# Substitutions in an antibody Fv against a Hyphomicrobiales plasmid stabilization protein

Target sequence: MIYYLLPRAEEDIEQIGDYLAERSPPAAARLVEAFHEKWLRLTHFPHLGIEREDIMPGIQHVVVADYVALYRVTEEGIEIVRVFHGHRHITAGHL

Starting Fv: VH: EVQLQQSGPELVKPGASVKISCKASGYTKKSRAVNWVKQSHGKSLEWIGNIYPYSGKTSYNQKFKGKATLTVDKSSTTAYMELRSLTSEDSAVYYCTRRGPGVYFIPYWGQGTTLTVSS VL: DIVMTQSHKFMSTSVGDRVSITCKASQDIRGLLAWYQQKPGQSPKLLIYSAFMRQTGVPDRFTGSGSGTDFTFTISSVQAEDLAVYYCQQREDDPLTFGGGTKLEIK

Computed backbone of the complex, before any changes:
Amino acid sequence: MIYYLLPRAEEDIEQIGDYLAERSPPAAARLVEAFHEKWLRLTHFPHLGIEREDIMPGIQHVVVADYVALYRVTEEGIEIVRVFHGHRHITAGHL
Amino acid sequence: EVQLQQSGPELVKPGASVKISCKASGYTKKSRAVNWVKQSHGKSLEWIGNIYPYSGKTSYNQKFKGKATLTVDKSSTTAYMELRSLTSEDSAVYYCTRRGPGVYFIPYWGQGTTLTVSS
Amino acid sequence: DIVMTQSHKFMSTSVGDRVSITCKASQDIRGLLAWYQQKPGQSPKLLIYSAFMRQTGVPDRFTGSGSGTDFTFTISSVQAEDLAVYYCQQREDDPLTFGGGTKLEIK
Repeated sequence: MIYYLLPRAEEDIEQIGDYLAERSPPAAARLVEAFHEKWLRLTHFPHLGIEREDIMPGIQHVVVADYVALYRVTEEGIEIVRVFHGHRHITAGHL
Repeated sequence: EVQLQQSGPELVKPGASVKISCKASGYTKKSRAVNWVKQSHGKSLEWIGNIYPYSGKTSYNQKFKGKATLTVDKSSTTAYMELRSLTSEDSAVYYCTRRGPGVYFIPYWGQGTTLTVSS
Repeated sequence: DIVMTQSHKFMSTSVGDRVSITCKASQDIRGLLAWYQQKPGQSPKLLIYSAFMRQTGVPDRFTGSGSGTDFTFTISSVQAEDLAVYYCQQREDDPLTFGGGTKLEIK
């Protein structure tokens, strides 16, 4: 099983990393590595996340530091849909 | 394609100052820091510091505080490193660099600027 | 500062051989390590980041492994064009620091 990021998820992570790097390049590097480690773990444990049927059928989430990553399990693998700050209220329109 | 173009080689006398330029082309994330790295002949690479082009914010390796000054031009398209009070120990190749998608690696390197400090 | 140590300054090999270059960090850097190749007269070229991830366009004969303090860079079948100096570099903390380099030579 593989993982891949939708373009919006890639943009989310880039924005998070760029913001944090201006304050602390080491902290930004550690965060981005933690995301990649989580994605890899999902390829071994696809249903590790919490189901988020309230947002959309088939959506699950996992937590990385202060962030929530939305993903789903597809025939192709683990699809990372979006990454948000963990205090944000998430709705289907955000997808 | 991202390219970092540095100013040409410099031959200078001890005690002088030099200003090396770095201009980026083909990149879309213009807010990302410009880093500077020193490579002395036969020695490893040393990080000097970085500058954020839009804010002008700088961070320096303690080893190079007082030696190097990092600036950007008003348009934020050209970064500069000034080295002052030059000695023979400052003779090296100097690189400007920029990060790519991840903040922990350096895929983009300038061609290098050779500085020779001789009496 | 985190000291990066490459214990072998020179290594001799033959085309087709498997070669491994080591790098040790003075403290835990997790997986925040990169490997660079530098050919004479050229700028360093990023090959491996995050200890094991190949940069785009890098051949699969180049691999990296390790975490914490002990890291290894391996060329599975050396080619003539692989003759270079190889550097490790950490991103765990500022200042960024590099290993002393390992020069790979062909017999």

The site on the plasmid stabilization protein was mostly helical, with an acidic stretch from Glu10 to Glu22 followed by a largely nonpolar patch from Pro25 to Val32. Below, binder residues carry VH or VL and are numbered sequentially along each chain, while unprefixed residues belong to the target. All structures and binding outcomes here are computer predictions, not assay measurements.

Initially, VH Lys29, VH Arg32 and VH Arg99 formed salt bridges in the Glu14/Asp18 area, while VH Tyr52 and VH Lys57 hydrogen-bonded to the backbone of Ala21 and Glu22, respectively. VH Tyr104 and the VL loops covered the nonpolar patch. Each variant was built from, and compared with, the incumbent, meaning the best design up to that point.

## VH Gly102→Leu and VL Glu92→Tyr

The predicted effect of this pair was positive. VH Gly102, in CDR-H3, had made no consistent contact, whereas leucine lay against Glu10, Ile13 and Glu14, and neighboring VH Pro101 now met Glu14 too. In CDR-L3, VL Tyr92 gave up the glutamate's salt bridge to Arg30 but kept the backbone hydrogen bond and rested against that arginine. A like-charge encounter between VL Arg30 and the target's Arg30 also disappeared.

Added nonpolar contact plausibly helped, although neither substitution could be credited alone. Both were carried forward.

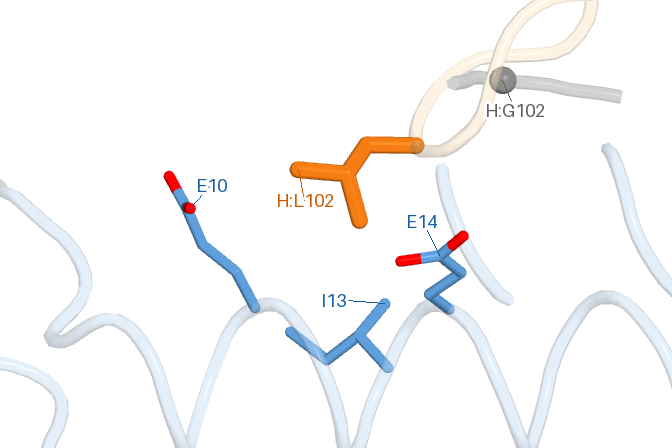
VH Gly102→Leu beside Glu10, Ile13 and Glu14, with the old residue in gray, the new in orange and target residues in blue. Throughout, dashed lines are the polar contacts of just the one model drawn; some don't hold up in repeat predictions, and the text doesn't count them.

## VH Leu102→Phe

Phenylalanine underperformed the incumbent in silico. It still touched Glu10 and Glu14 but lost Ile13, and extra contact between VH Lys57 and Glu22 did not compensate. A branched aliphatic side chain probably fitted against the isoleucine better than a flat ring, so leucine stayed.

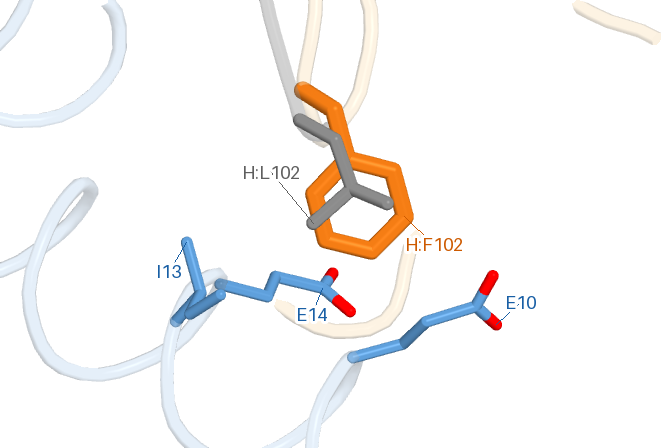
VH Leu102→Phe with Glu10, Ile13 and Glu14.

## VH Lys30→Arg

This CDR-H1 substitution was computed to be roughly neutral. Neither side chain engaged the target consistently, and the charge was unchanged, so there was little to gain or lose. Lysine was retained.

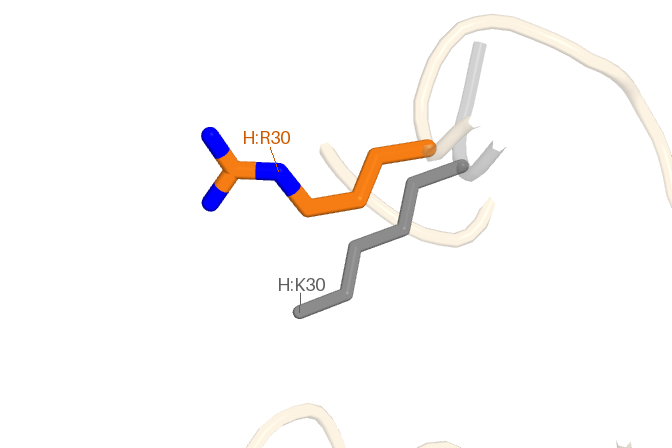
VH Lys30→Arg, with no target residue near enough to be drawn.

## VH Arg32→Glu and VH Ser55→Ala

Together, these were computed to be unfavorable. VH Arg32 had lain along Glu14 and Asp18 and formed salt bridges with both, while glutamate instead put a negative charge near Asp18. In CDR-H2, VH Ser55 had hydrogen-bonded to Glu22, which alanine only grazed.

VL Phe52 picked up contact with Leu40, but the pair was dropped. Charge reversal was a likely cost, though it could not be separated from the lost hydroxyl.

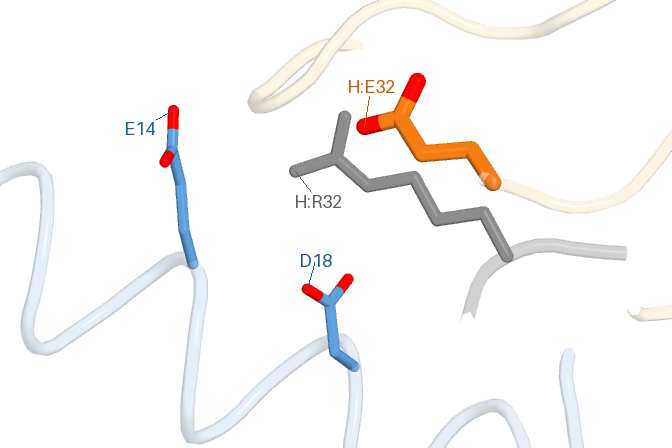
VH Arg32→Glu with Glu14 and Asp18.

## VH Arg32→His

The predicted effect was strongly negative, and the model could no longer place the Fv with confidence. Histidine is shorter than arginine and mostly uncharged at neutral pH, so it presumably could not replace the salt bridges to Glu14 and Asp18. Both replacements at this position pointed to a need for a long cation, though the contacts did not explain why histidine fared worse than the glutamate-containing pair. Arginine stayed.

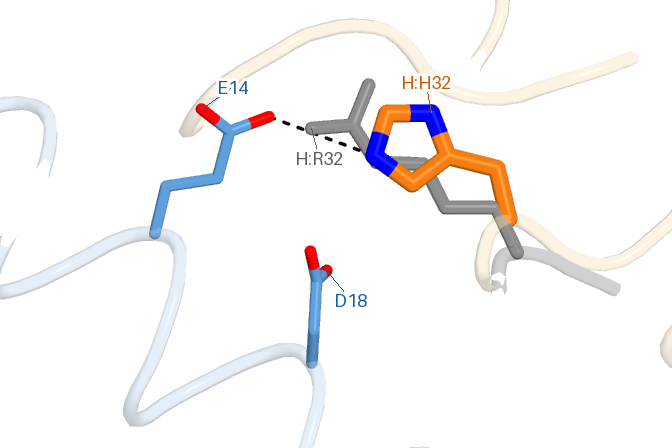
VH Arg32→His with Glu14 and Asp18.

## VH Tyr104→Asp and VL Gly31→Tyr

This variant underperformed badly in silico and yielded no reliable binding geometry. VH Tyr104 had covered Gly17, Ala28, Ala29 and Val32 while hydrogen-bonding to the Gly17 backbone. A short, charged aspartate would be a poor match for that surface.

VL Gly31, in CDR-L1, had only brushed Glu33, and a tyrosine there might have caused crowding. Either substitution could have been responsible, and neither was kept.

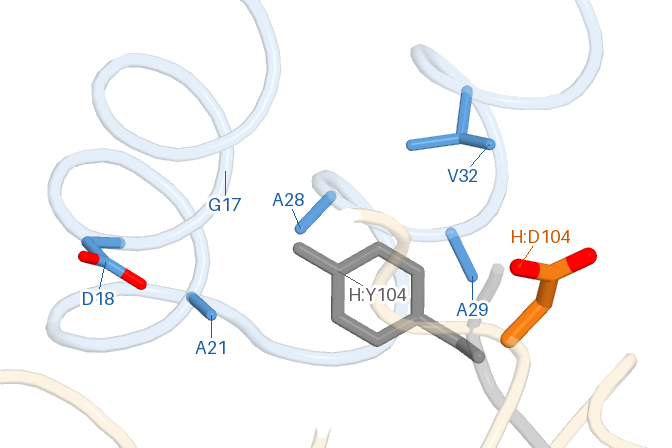
VH Tyr104→Asp with Gly17, Asp18, Ala21, Ala28, Ala29 and Val32.

## VH Tyr104→His

Histidine alone was computed to be highly unfavorable, again leaving the complex uncertain. Its smaller, more polar ring probably could not both cover the nonpolar surface and reach the Gly17 backbone, limitations that aspartate would share. Tyrosine remained.

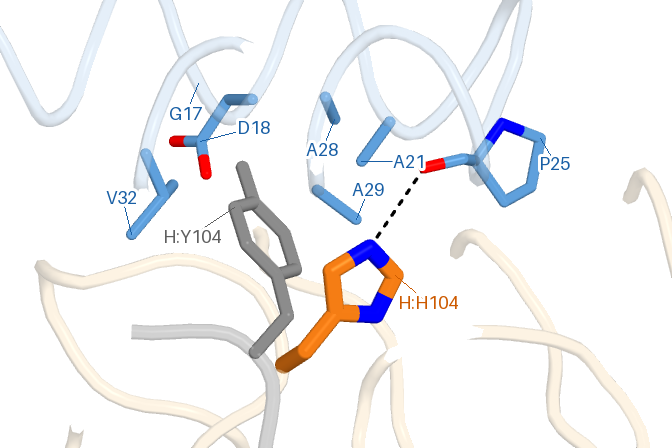
VH Tyr104→His with Gly17, Asp18, Ala21, Pro25, Ala28, Ala29 and Val32.

## VL Leu32→Phe

Here the predicted effect was sharply negative, with no trustworthy placement of the Fv. The CDR-L1 leucine had nestled against Ala29, Arg30 and Glu33. Phenylalanine is also hydrophobic, so the likely problem was its larger, stiffer shape. The incumbent kept leucine.

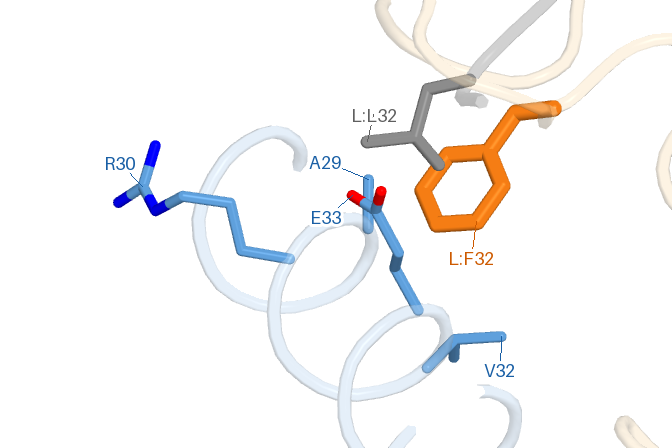
VL Leu32→Phe with Ala29, Arg30, Val32 and Glu33.

## VH Lys57→Tyr

The tyrosine variant underperformed by a wide margin in silico, and its docking was unresolved. VH Lys57 had donated a hydrogen bond from CDR-H2 to the Glu22 backbone. A flexible, positive side chain may have suited this end of the acidic stretch better than a rigid, neutral ring. The substitution was discarded.

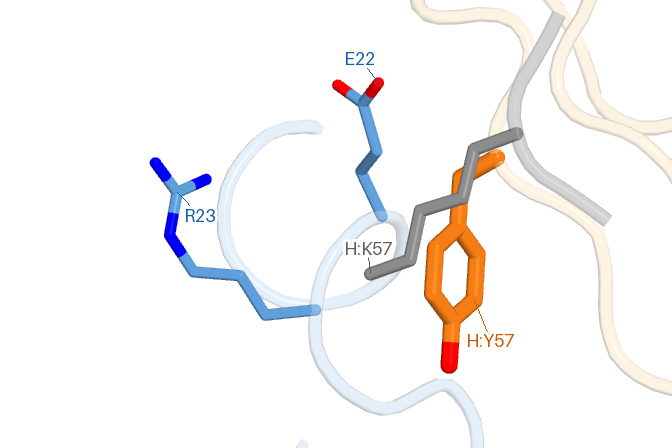
VH Lys57→Tyr near Glu22 and Arg23, with the variant superimposed on the earlier design's pose.

## VH Tyr52→Lys

Lysine was computed to be very unfavorable and gave no dependable complex. The CDR-H2 tyrosine had rested on Ala21 and Glu22 and hydrogen-bonded to the Ala21 backbone. Losing its broad ring was the probable cost, and a positive charge near Glu22 was evidently not enough to make up for it. Tyrosine was retained.

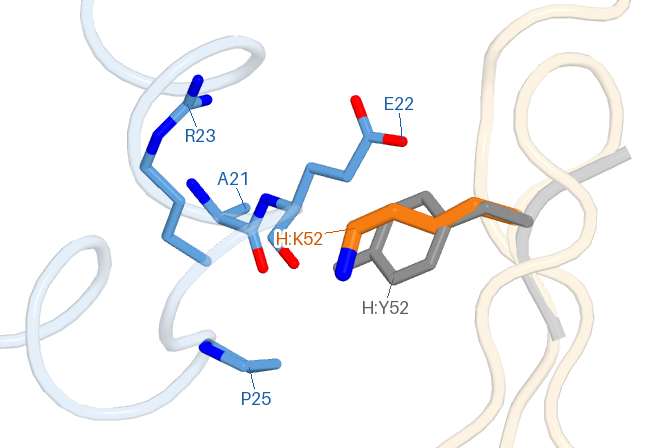
VH Tyr52→Lys near Ala21, Glu22, Arg23 and Pro25, with the variant overlaid on the earlier design's pose.

## VH Ser31→Asn

Asparagine outperformed the incumbent in silico. The CDR-H1 serine had merely skimmed Asp18, whereas the longer amide hydrogen-bonded to Glu22. That bond seemingly outweighed the loss of packing between VH Tyr52 and Ala21, and this variant became the incumbent.

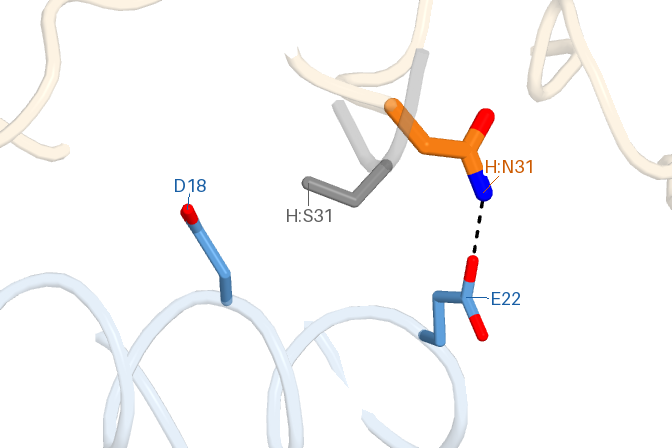
VH Ser31→Asn with Asp18 and Glu22.

## VH Pro101→Arg

The predicted effect of this CDR-H3 substitution was positive. Proline had simply leaned on Glu14, while arginine preserved that contact and added salt bridges to Glu10 and Glu14. These glutamates sit one helical turn apart, a spacing that lets a long cation reach both. The arginine was carried forward.

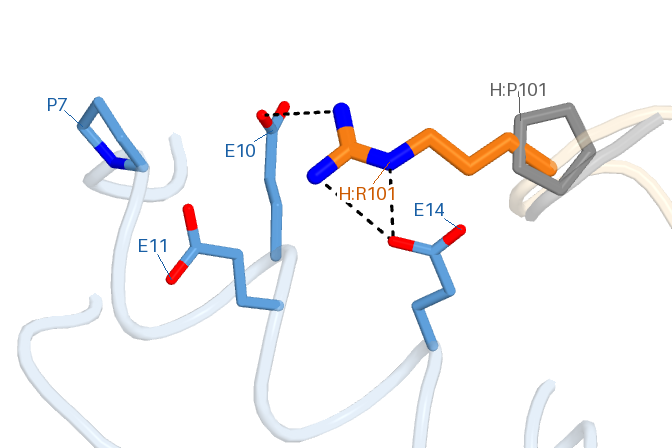
VH Pro101→Arg with Pro7, Glu10, Glu11 and Glu14.

## VL Arg91→Tyr

This CDR-L3 variant was computed to be markedly unfavorable. Arginine had lain across Pro26 and Ala29, but tyrosine kept only Ala29. A salt bridge that VL Arg30 had by then formed with Glu37 was lost as well.

VH Tyr52 regained its packing on Ala21, and VH Tyr104 gained a hydrogen bond to the Asp18 backbone, but these did not rescue the variant. Arginine's length and flexibility probably mattered here, since it had no salt bridge to the target. It stayed in place.

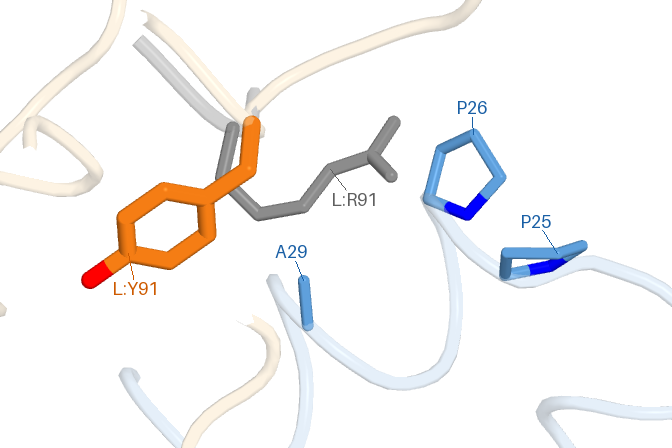
VL Arg91→Tyr with Pro25, Pro26 and Ala29.

## VH Tyr52→Trp and VL Arg91→Tyr

The combination heavily underperformed in silico. VH Trp52 covered Ala21 and Glu22 but lacked tyrosine's hydrogen bond to the Ala21 backbone. VL Tyr91 again missed Pro26 and now hardly reached Ala29, while VL Phe52 lost Leu40. Because VL Tyr91 had already done poorly alone, it was the likelier cause. Neither substitution was adopted.

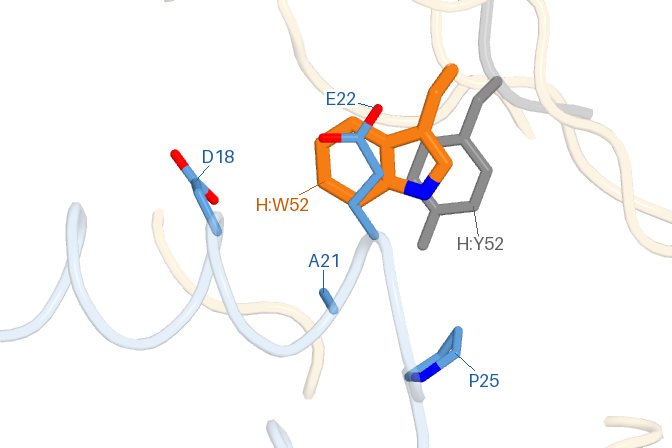
VH Tyr52→Trp with Asp18, Ala21, Glu22 and Pro25.

## VH Lys29→Arg and VH Tyr52→Trp

The predicted effect of this pair was essentially neutral. VH Lys29 in CDR-H1 no longer had a stable target contact, and arginine made none either. VH Trp52 again traded the backbone hydrogen bond for packing on Ala21, while keeping Glu22. Set beside the lysine result at VH position 52, this suggested that an aromatic ring mattered more than that particular bond. The incumbent was unchanged.

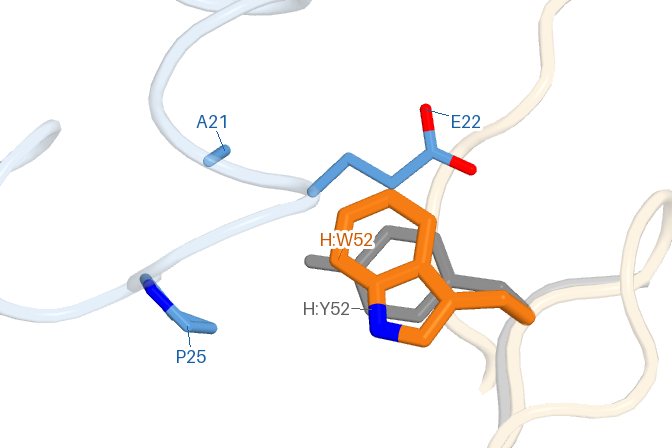
VH Tyr52→Trp with Ala21, Glu22 and Pro25.

## The resulting design and the target's preferences

The best design overall combined VH Ser31→Asn, VH Pro101→Arg, VH Gly102→Leu and VL Glu92→Tyr. It far outperformed the starting Fv in silico, with a confidently modelled interface.

Final Fv: VH: EVQLQQSGPELVKPGASVKISCKASGYTKKNRAVNWVKQSHGKSLEWIGNIYPYSGKTSYNQKFKGKATLTVDKSSTTAYMELRSLTSEDSAVYYCTRRGRLVYFIPYWGQGTTLTVSS VL: DIVMTQSHKFMSTSVGDRVSITCKASQDIRGLLAWYQQKPGQSPKLLIYSAFMRQTGVPDRFTGSGSGTDFTFTISSVQAEDLAVYYCQQRYDDPLTFGGGTKLEIK

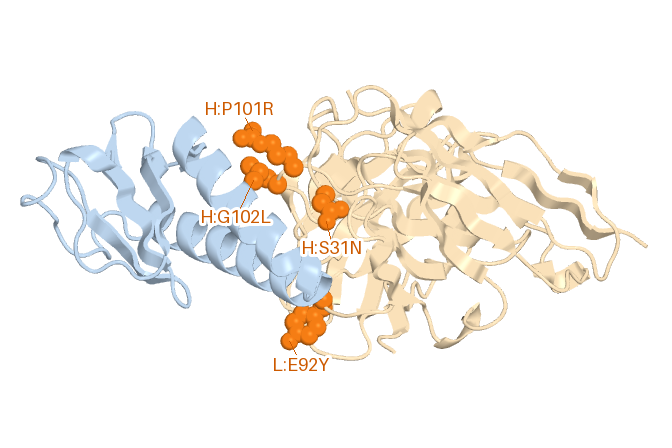
The final complex, with the target in pale blue, the binder in pale orange and side chains that differ from the start as orange spheres.

Along the acidic stretch, the predictions favored long cations, with VH Arg32, VH Arg99 and VH Arg101 pairing among Glu10, Glu14 and Asp18. They also favored an aliphatic VH Leu102 against Ile13. Around Ala21 and Glu22, they preferred hydrogen-bond donors at VH Asn31 and VH Lys57, plus an aromatic ring at VH position 52.

On the nonpolar patch, the predictions favored close shape matching: VH Tyr104 spanning Gly17 to Val32, VL Leu32 against Ala29, and VL Arg91 reaching Pro26. They argued against removing the positive charge at VH position 32, shrinking VH Tyr104, putting lysine at VH position 52, or forcing the tested aromatic rings into VH positions 57 and 102 or VL positions 32 and 91.